The target is a carrier domain-containing protein from Kitasatospora.

Target sequence: MNDPETRESVRAAWTAVLKAEPTSEEDNFFTAGGDSLGVVDLMERVEAALGIEFPLEAVFLDGRFGTVVAECSTRRAAASAGRS

Starting minibinder sequence: SRQEVVDKLVESLEELKRILEENGISQETIDEAAELIEYAKNHAETPEEVKEIGKRLRKILRKIKDVPVIREVLREDKYLVGRILINIRKLMQ

Folding the sequences together gives this model.
């Protein structure tokens, strides 16, 4: 599912934490200079914006920007259905 | 094996707790880490138990992420938090 609102929220959080825009879907949070508590910063910002449970462990397994957006989109869709 | 994952998880959580103790973190947060360690030792069998471990860990991480000395120590020990989270995920599988 295409979810541009989730993508924009993740992009903004990523940029705030790393002080740099994601360069592509393949950009990796850790290669881009993120640290482990930076992932917790990312979590807090995304959860505040979207009201979802952020997939912390997924970032450590596959920290690519596109993967994080996809994981958050799935969780946002589930959370919205529960709130409706 | 599953028990090896639990043992590594507990070992890593004990290391995190030691870092908190050594760097002036509140006793309340240290107690939360100690309780999580004891829970993980005895309650890592079901998906519900593993999810509870993850929830308690996230609560602790939110409390410490903005403490500058902790941020710096964990930047130097960059694999600790990742190991904890990955072992929790392994227990979910």
């Amino acid at each position: 599912m295409n979810d541009p609102e989730t993508r924009e929220s993740v992009r903004a959080a990523w940029t705030a934490v790393l002080k740099a825009e994601p360069t592509s879907e393949e950009d990796n949070f850790f290669t881009a200079g993120g640290d482990s508590l930076g992932v917790v910063d990312l979590m807090e910002r995304v959860e505040a914006a979207l009201g979802i449970e952020f997939p912390l462990e997924a970032v450590f397994l596959d920290g690519r920007f596109g993967t994080v957006v996809a994981e958050c989109s799935t969780r946002r869709a589930a959370a919205s259905a529960g709130r409706s | 094996s599953r028990q090896e994952v639990v043992d590594k998880l507990v070992e890593s959580l004990e290391e995190l707790k030691r870092i908190l103790e050594e760097n002036g973190i509140s006793q309340e947060t240290i107690d939360e880490a100690a309780e999580l360690i004891e829970y993980a030792k005895n309650h890592a069998e079901t998906p519900e138990e593993v999810k509870e471990i993850g929830k308690r860990l996230r609560k602790i991480l939110r409390k410490i992420k903005d403490v500058p000395v902790i941020r710096e120590v964990l930047r130097e020990d960059k694999y600790l938090v990742g190991r904890i989270l990955i072992n929790i995920r392994k227990l979910m599988q």

All structures and binding effects described here are computed, and none has been measured.

## Mutant 1: V81I and I86S

In binder helix 5, V81 rests against target S36 and F60, and I86 against target F60 and L61. In our computational screen, these mutations are predicted to leave binding essentially unchanged, so the starting sequence remains the working design. I81 keeps both contacts while S86 loses its hold, suggesting that hydrophobic bulk at 86 is dispensable here.

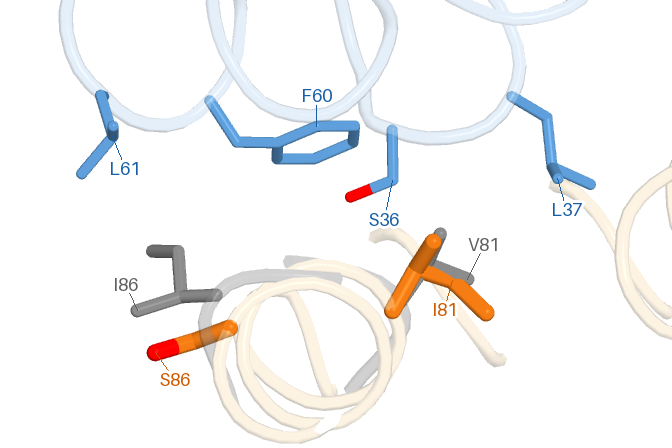
V81I and I86S near target S36, F60 and L61, with old side chains gray, new ones orange and target residues blue. Each close-up shows one of several predicted models, with close polar atoms joined by dashes; the description keeps to bonds found in a majority of the models.

## Mutant 2: R58L, G82A and L85I

R58, in binder helix 3, forms salt bridges with target E53 and E57 and lies against L56. In helix 5, G82 grazes target F60, and L85 meets L56, E57 and F60. On this prediction, the mutations would make binding much weaker, and they are discarded. L58 contacts target M43 and L56, while I85 retains only F60. Removing a positive charge beside two glutamates is a plausible cause, though not an isolated one.

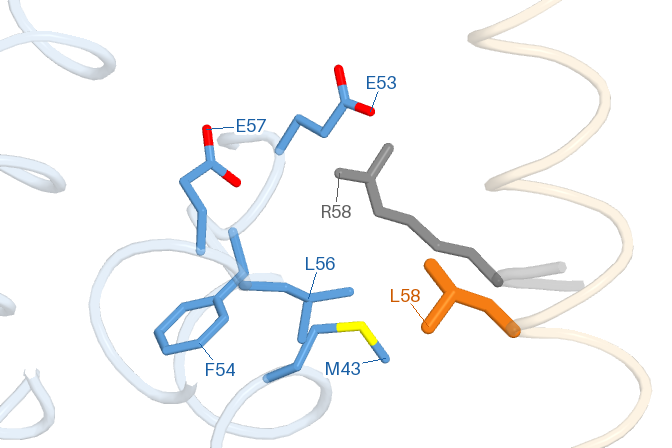
R58L with target M43, E53, L56 and E57.

## Mutant 3: I86M and R89F

Binder I86 touches target F60 and L61, and R89, a turn along helix 5, touches target E57 and L61. Compared with the working design, this mutant shows a large predicted loss of affinity and is dropped. F89 keeps both neighbours, but M86 only brushes its own, and binder K65 loses its salt bridge to target D41. Since serine was tolerated at 86, reduced packing there seems an incomplete explanation.

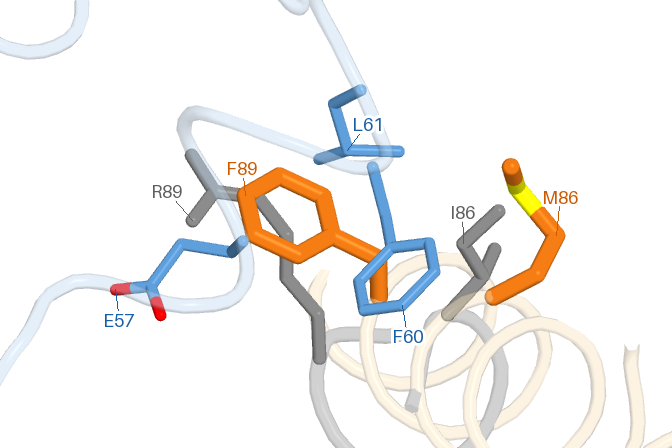
I86M and R89F with target E57, F60 and L61.

## Mutant 4: T29V, Y79W and R83E

Binder T29 in helix 2, and Y79 and R83 in helix 5, make no steady contact with the target. The screen predicts that the three mutations strengthen binding, and this becomes the working design. Only W79 reaches the target, brushing F60, so the contacts do little to explain the gain.

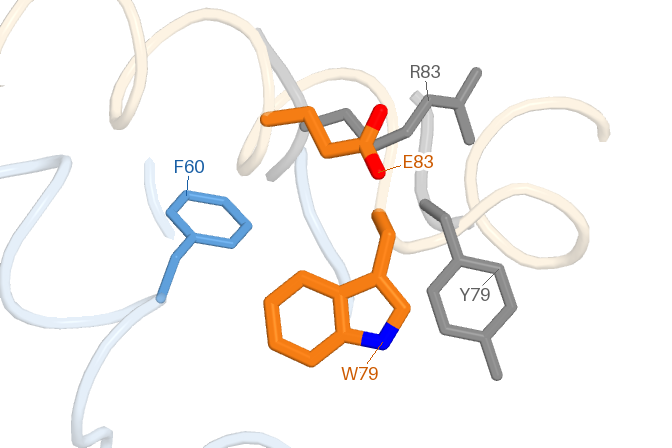
Y79W and R83E with target F60.

## Mutant 5: K78I and G82A

K78, in the binder loop before helix 5, makes a backbone hydrogen bond with target S36, while G82 skims target F60. On this prediction, the pair would weaken binding, and it is not kept. A82 packs more fully on F60, but I78 loses the hydrogen bond. Isoleucine's branched side chain may disfavor the loop shape that bond requires.

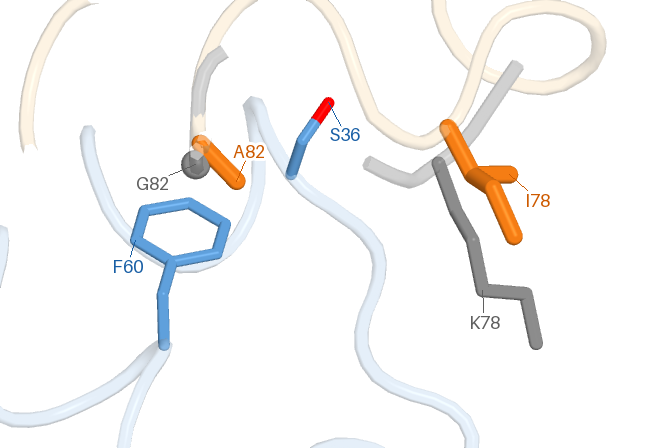
K78I and G82A with target S36 and F60.

## Mutant 6: G54R and L57I

Neither G54 nor L57, both in binder helix 3, steadily touches the target. Relative to the working design, the mutant shows little change in predicted affinity and is not adopted. R54 pairs with target E53, while binder R58 trades its salt bridge with target E57 for one with E47. An added charge pair thus brings no evident net benefit.

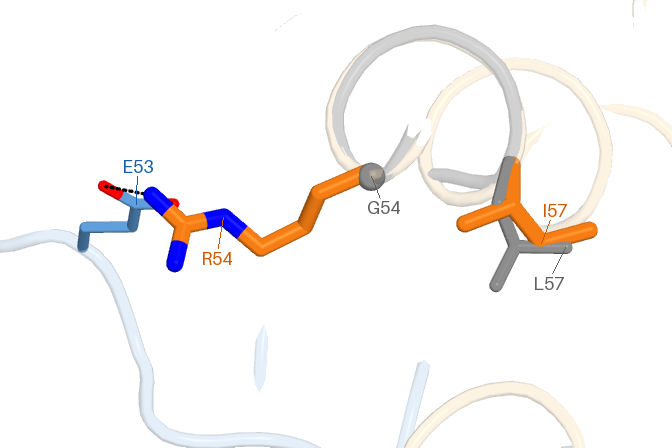
G54R and L57I with target E53.

## Mutant 7: R62K and L74H

Binder R62, in helix 3, lies on target M43 and pairs with E47, while L74, in helix 4, covers target L37. In our screen, these mutations are predicted to weaken binding severely, and they are rejected. No reliable bound arrangement emerges. Lysine keeps the charge but lacks arginine's broad hydrogen-bonding group, and histidine is a polar partner for a leucine, so either could be responsible.

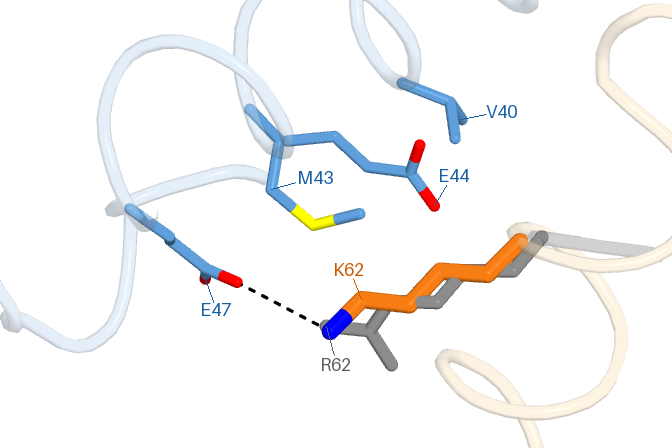
R62K with target V40, M43, E44 and E47.

## Mutant 8: L36A and L85I

Binder L36, in helix 2, has no steady target contact, whereas L85 sits against target L56, E57 and F60. On this prediction, the mutations would make binding stronger, and both enter the working design. I85 keeps all three neighbours and A36 gains none, while binder R58 loses its salt bridge to target E57. Isoleucine may fit this patch better, which would place the fault in mutant 2 elsewhere, although A36 could also contribute.

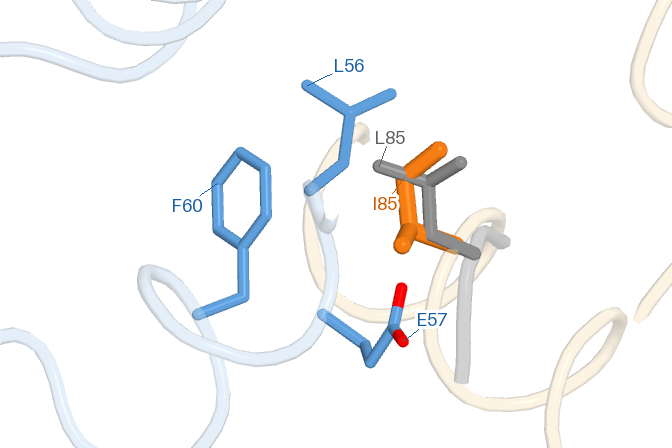
L85I with target L56, E57 and F60.

## Mutant 9: G54R and D77I

Binder G54 and the loop residue D77 both lack steady target contacts. Against the working design, the mutant shows a large predicted drop in affinity and is set aside. R54 pairs with target E53 but approaches the like-charged target R75, and I77 grazes target S36. Binder R62 and K65 lose salt bridges to target E44, E47 and D41. Because G54R was tolerated earlier, a loop disturbed by D77I is a reasonable suspect.

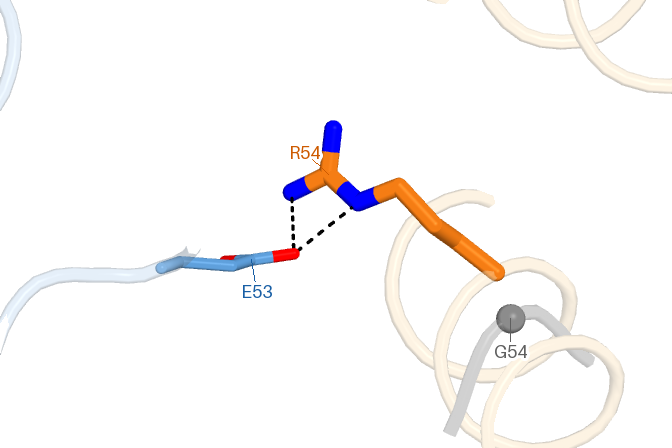
G54R with target E53.

## Mutant 10: L57I, K78I and I85L

Binder L57 makes no steady contact, K78 hydrogen-bonds to target S36, and I85 meets target L56, E57 and F60. The screen predicts weaker binding, so the working design stands. L85 keeps the same partners, but I78 merely brushes target S36 and F60. The hydrogen bond disappears as in mutant 5, which may add to any cost of restoring leucine.

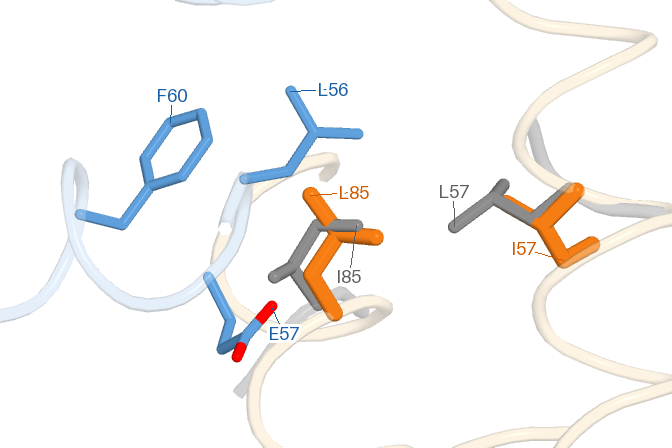
I85L and L57I with target L56, E57 and F60.

## Mutant 11: G54R, L57I and I85L

Binder G54 and L57 lack steady contacts, while I85 occupies the patch around target L56 and F60. On this prediction, the combination would make binding far weaker, and it is discarded. R54 again pairs with target E53, but binder R58 leaves target L56 and binder R62 releases target E47. The first two mutations were neutral alongside leucine 85 in mutant 6, so the decline is consistent with a preference for isoleucine, though the backgrounds differ at 36.

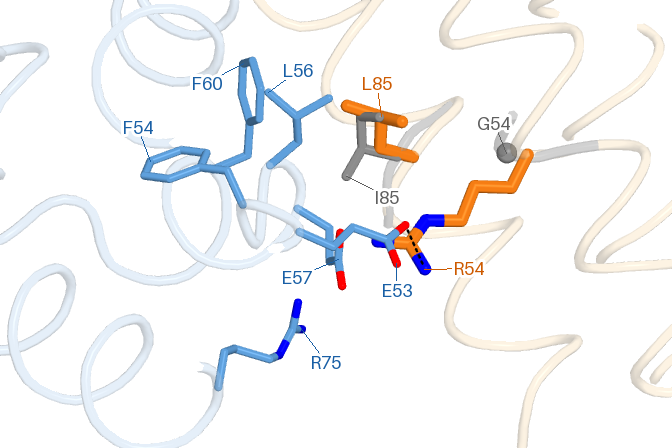
I85L and G54R with target E53, L56, E57, F60 and R75.

## Mutant 12: D77I and K78I

Of these adjacent binder loop residues, only K78 engages the target, through its backbone bond with S36. Compared with the working design, the mutant shows a steep predicted loss of affinity and is not retained. Its placement on the target is uncertain. Two branched hydrophobic residues may distort this normally polar loop, in keeping with the earlier mutants carrying either one.

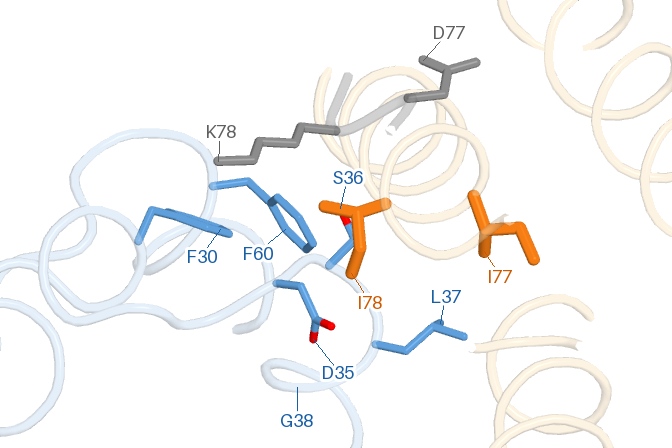
D77I and K78I, laid onto the working design's pose, near target D35, S36, L37 and F60.

## Mutant 13: R58I and R62L

Binder R58 now contacts target M43 and L56, pairs with E53 and hydrogen-bonds to the F54 backbone. Binder R62 lies on target M43 and pairs with E44 and E47. In our screen, the mutations are predicted to weaken binding greatly and are rejected. No dependable complex is modelled. Arginine offers both a greasy stem and a charged tip, and purely hydrophobic replacements probably leave these glutamates without partners.

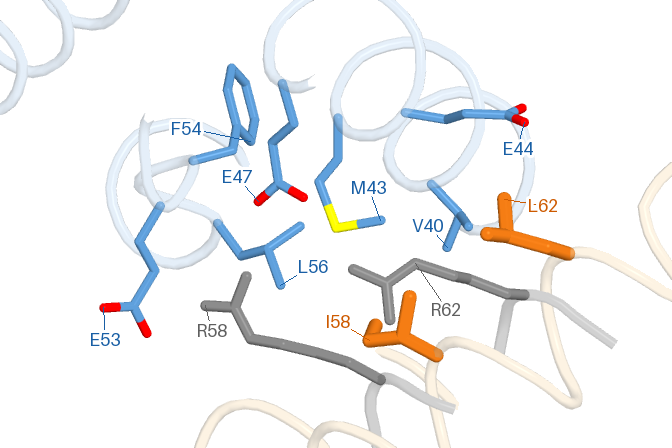
R58I and R62L with target M43, E44, E47, E53, F54 and L56.

## Mutant 14: R58L and I85M

Binder R58 spans target M43, E53, F54 and L56, and I85 adjoins it on L56, also touching E57 and F60. On this prediction, the pair would make binding much weaker, and it is dropped. The binder shifts, L58 retains only target M43, and M85 loses target E57. All three mutants lacking R58 fare badly, which suggests that its polar contacts help position the binder.

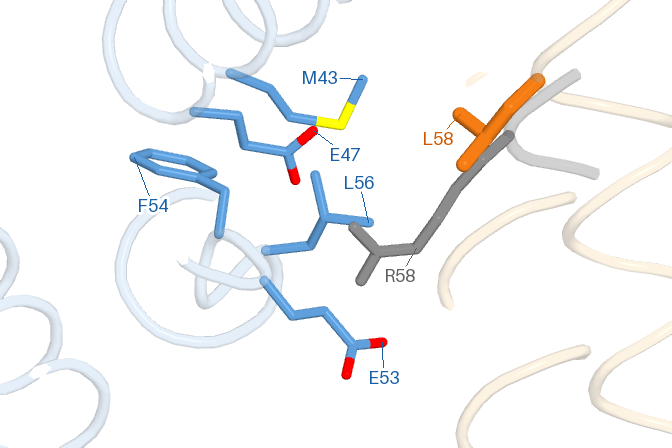
R58L with target M43, E53, F54 and L56.

## Mutant 15: K78F, G82R and I85F

Binder K78 bonds to target S36, G82 grazes target F60, and I85 contacts target L56, E57 and F60. Relative to the working design, the mutant shows lower predicted affinity and is not adopted. F78 preserves the backbone bond and reaches target F30, R82 hydrogen-bonds to the target F60 backbone, and F85 keeps its neighbours. These contacts do not explain the loss, although the added bulk may fit poorly.

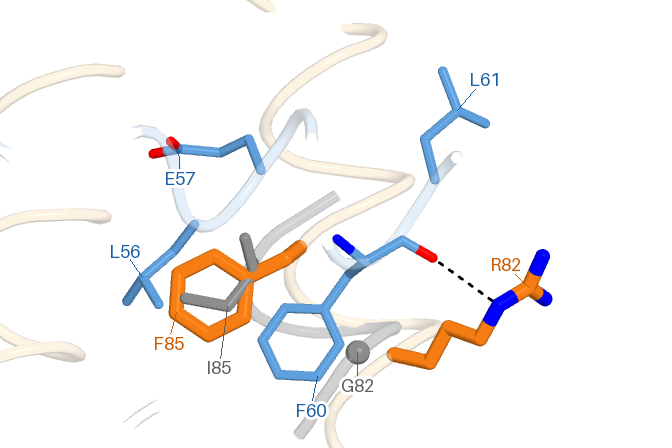
I85F and G82R with target L56, E57, F60 and L61.

## Mutant 16: I64V and R71G

Binder I64, in helix 3, brushes target L37, while R71, in helix 4, lies on L37 and pairs with target D35 and D41. The screen predicts a large weakening of binding, and the working design is unchanged. V64 loses contact and G71 hardly reaches L37. Glycine removes packing and charge together and may also loosen the helix.

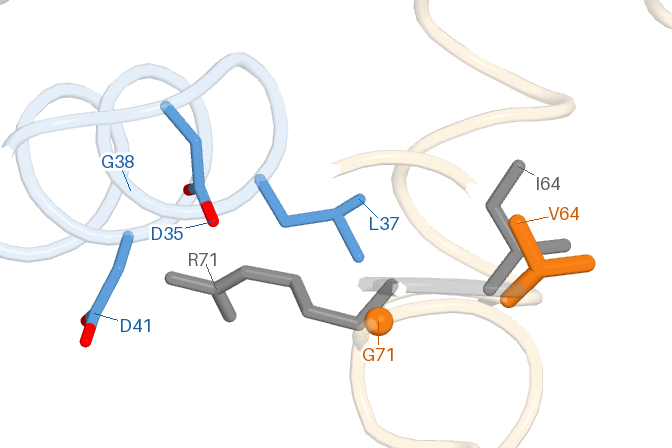
R71G and I64V with target D35, L37 and D41.

## Mutant 17: G82Q and I85F

Binder G82 and I85 both border target F60, with I85 also touching L56 and E57. On this prediction, the mutations would make binding weaker, and they are not kept. Q82 packs on target F60 and hydrogen-bonds to its backbone, while F85 holds the same partners. As in mutant 15, enlarging both positions may crowd the site despite the new bond.

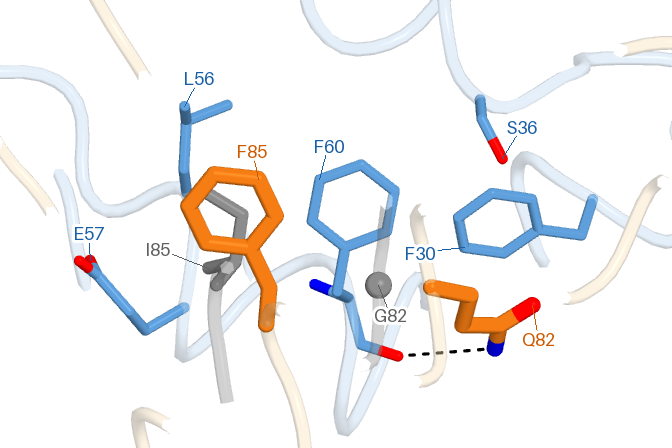
I85F and G82Q with target S36, L56, E57 and F60.

## Mutant 18: R71K and R89Y

Binder R71 pairs with target D35 and D41 and covers L37, while R89 touches target E57. Compared with the working design, the mutant shows about the same predicted affinity and is not adopted. K71 loses both salt bridges but stays on L37, and Y89 adds target L61. Packing at 71 may matter more than those bridges, unless Y89 compensates. An aromatic residue at 89 is evidently tolerable in this setting.

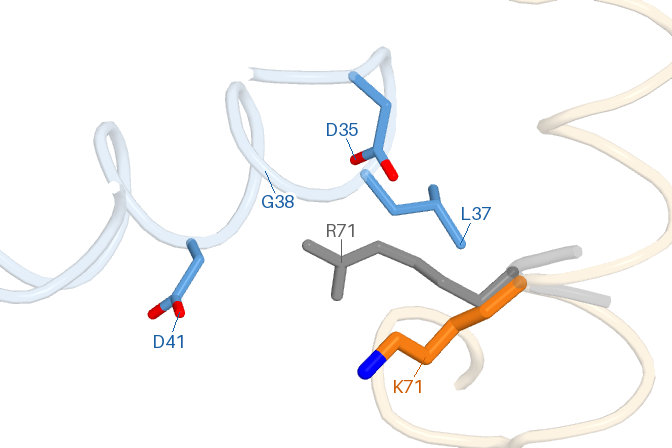
R71K with target D35, L37 and D41.

## The final design and the target's preferences

The best design is mutant 8, which carries T29V, L36A, Y79W, R83E and L85I and is predicted to bind far better than the start, with a confidently modelled interface.

Final sequence: SRQEVVDKLVESLEELKRILEENGISQEVIDEAAEAIEYAKNHAETPEEVKEIGKRLRKILRKIKDVPVIREVLREDKWLVGEIIINIRKLMQ

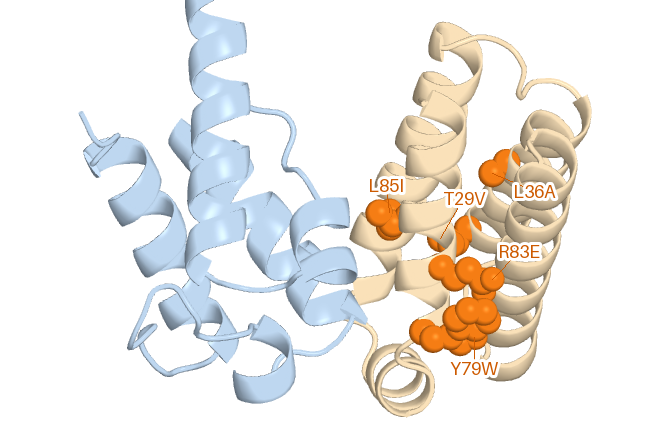
The final complex, with the target pale blue, the binder pale orange and the mutated side chains as orange spheres.

The predictions favor long, positively charged side chains across the target's acidic surface. Binder R58 serves target E53, R62 serves E44 and E47, and K65 serves D41 and E44, while their stems cover target M43, L56 and V40. Around target L37, they favor binder leucine at 74 and arginine or lysine at 71. Near target L56 and F60, they favor isoleucine at binder position 85 and glycine at 82, while 81, 86 and 89 tolerate some variation.

The changes to avoid, on these predictions, are hydrophobic replacements for binder R58 and R62, glycine at 71, R62K combined with L74H, bulk at both 82 and 85, and isoleucine at 77 or 78 in the loop that bonds to target S36. Every mutant changes several residues, so these preferences remain inferences about individual positions.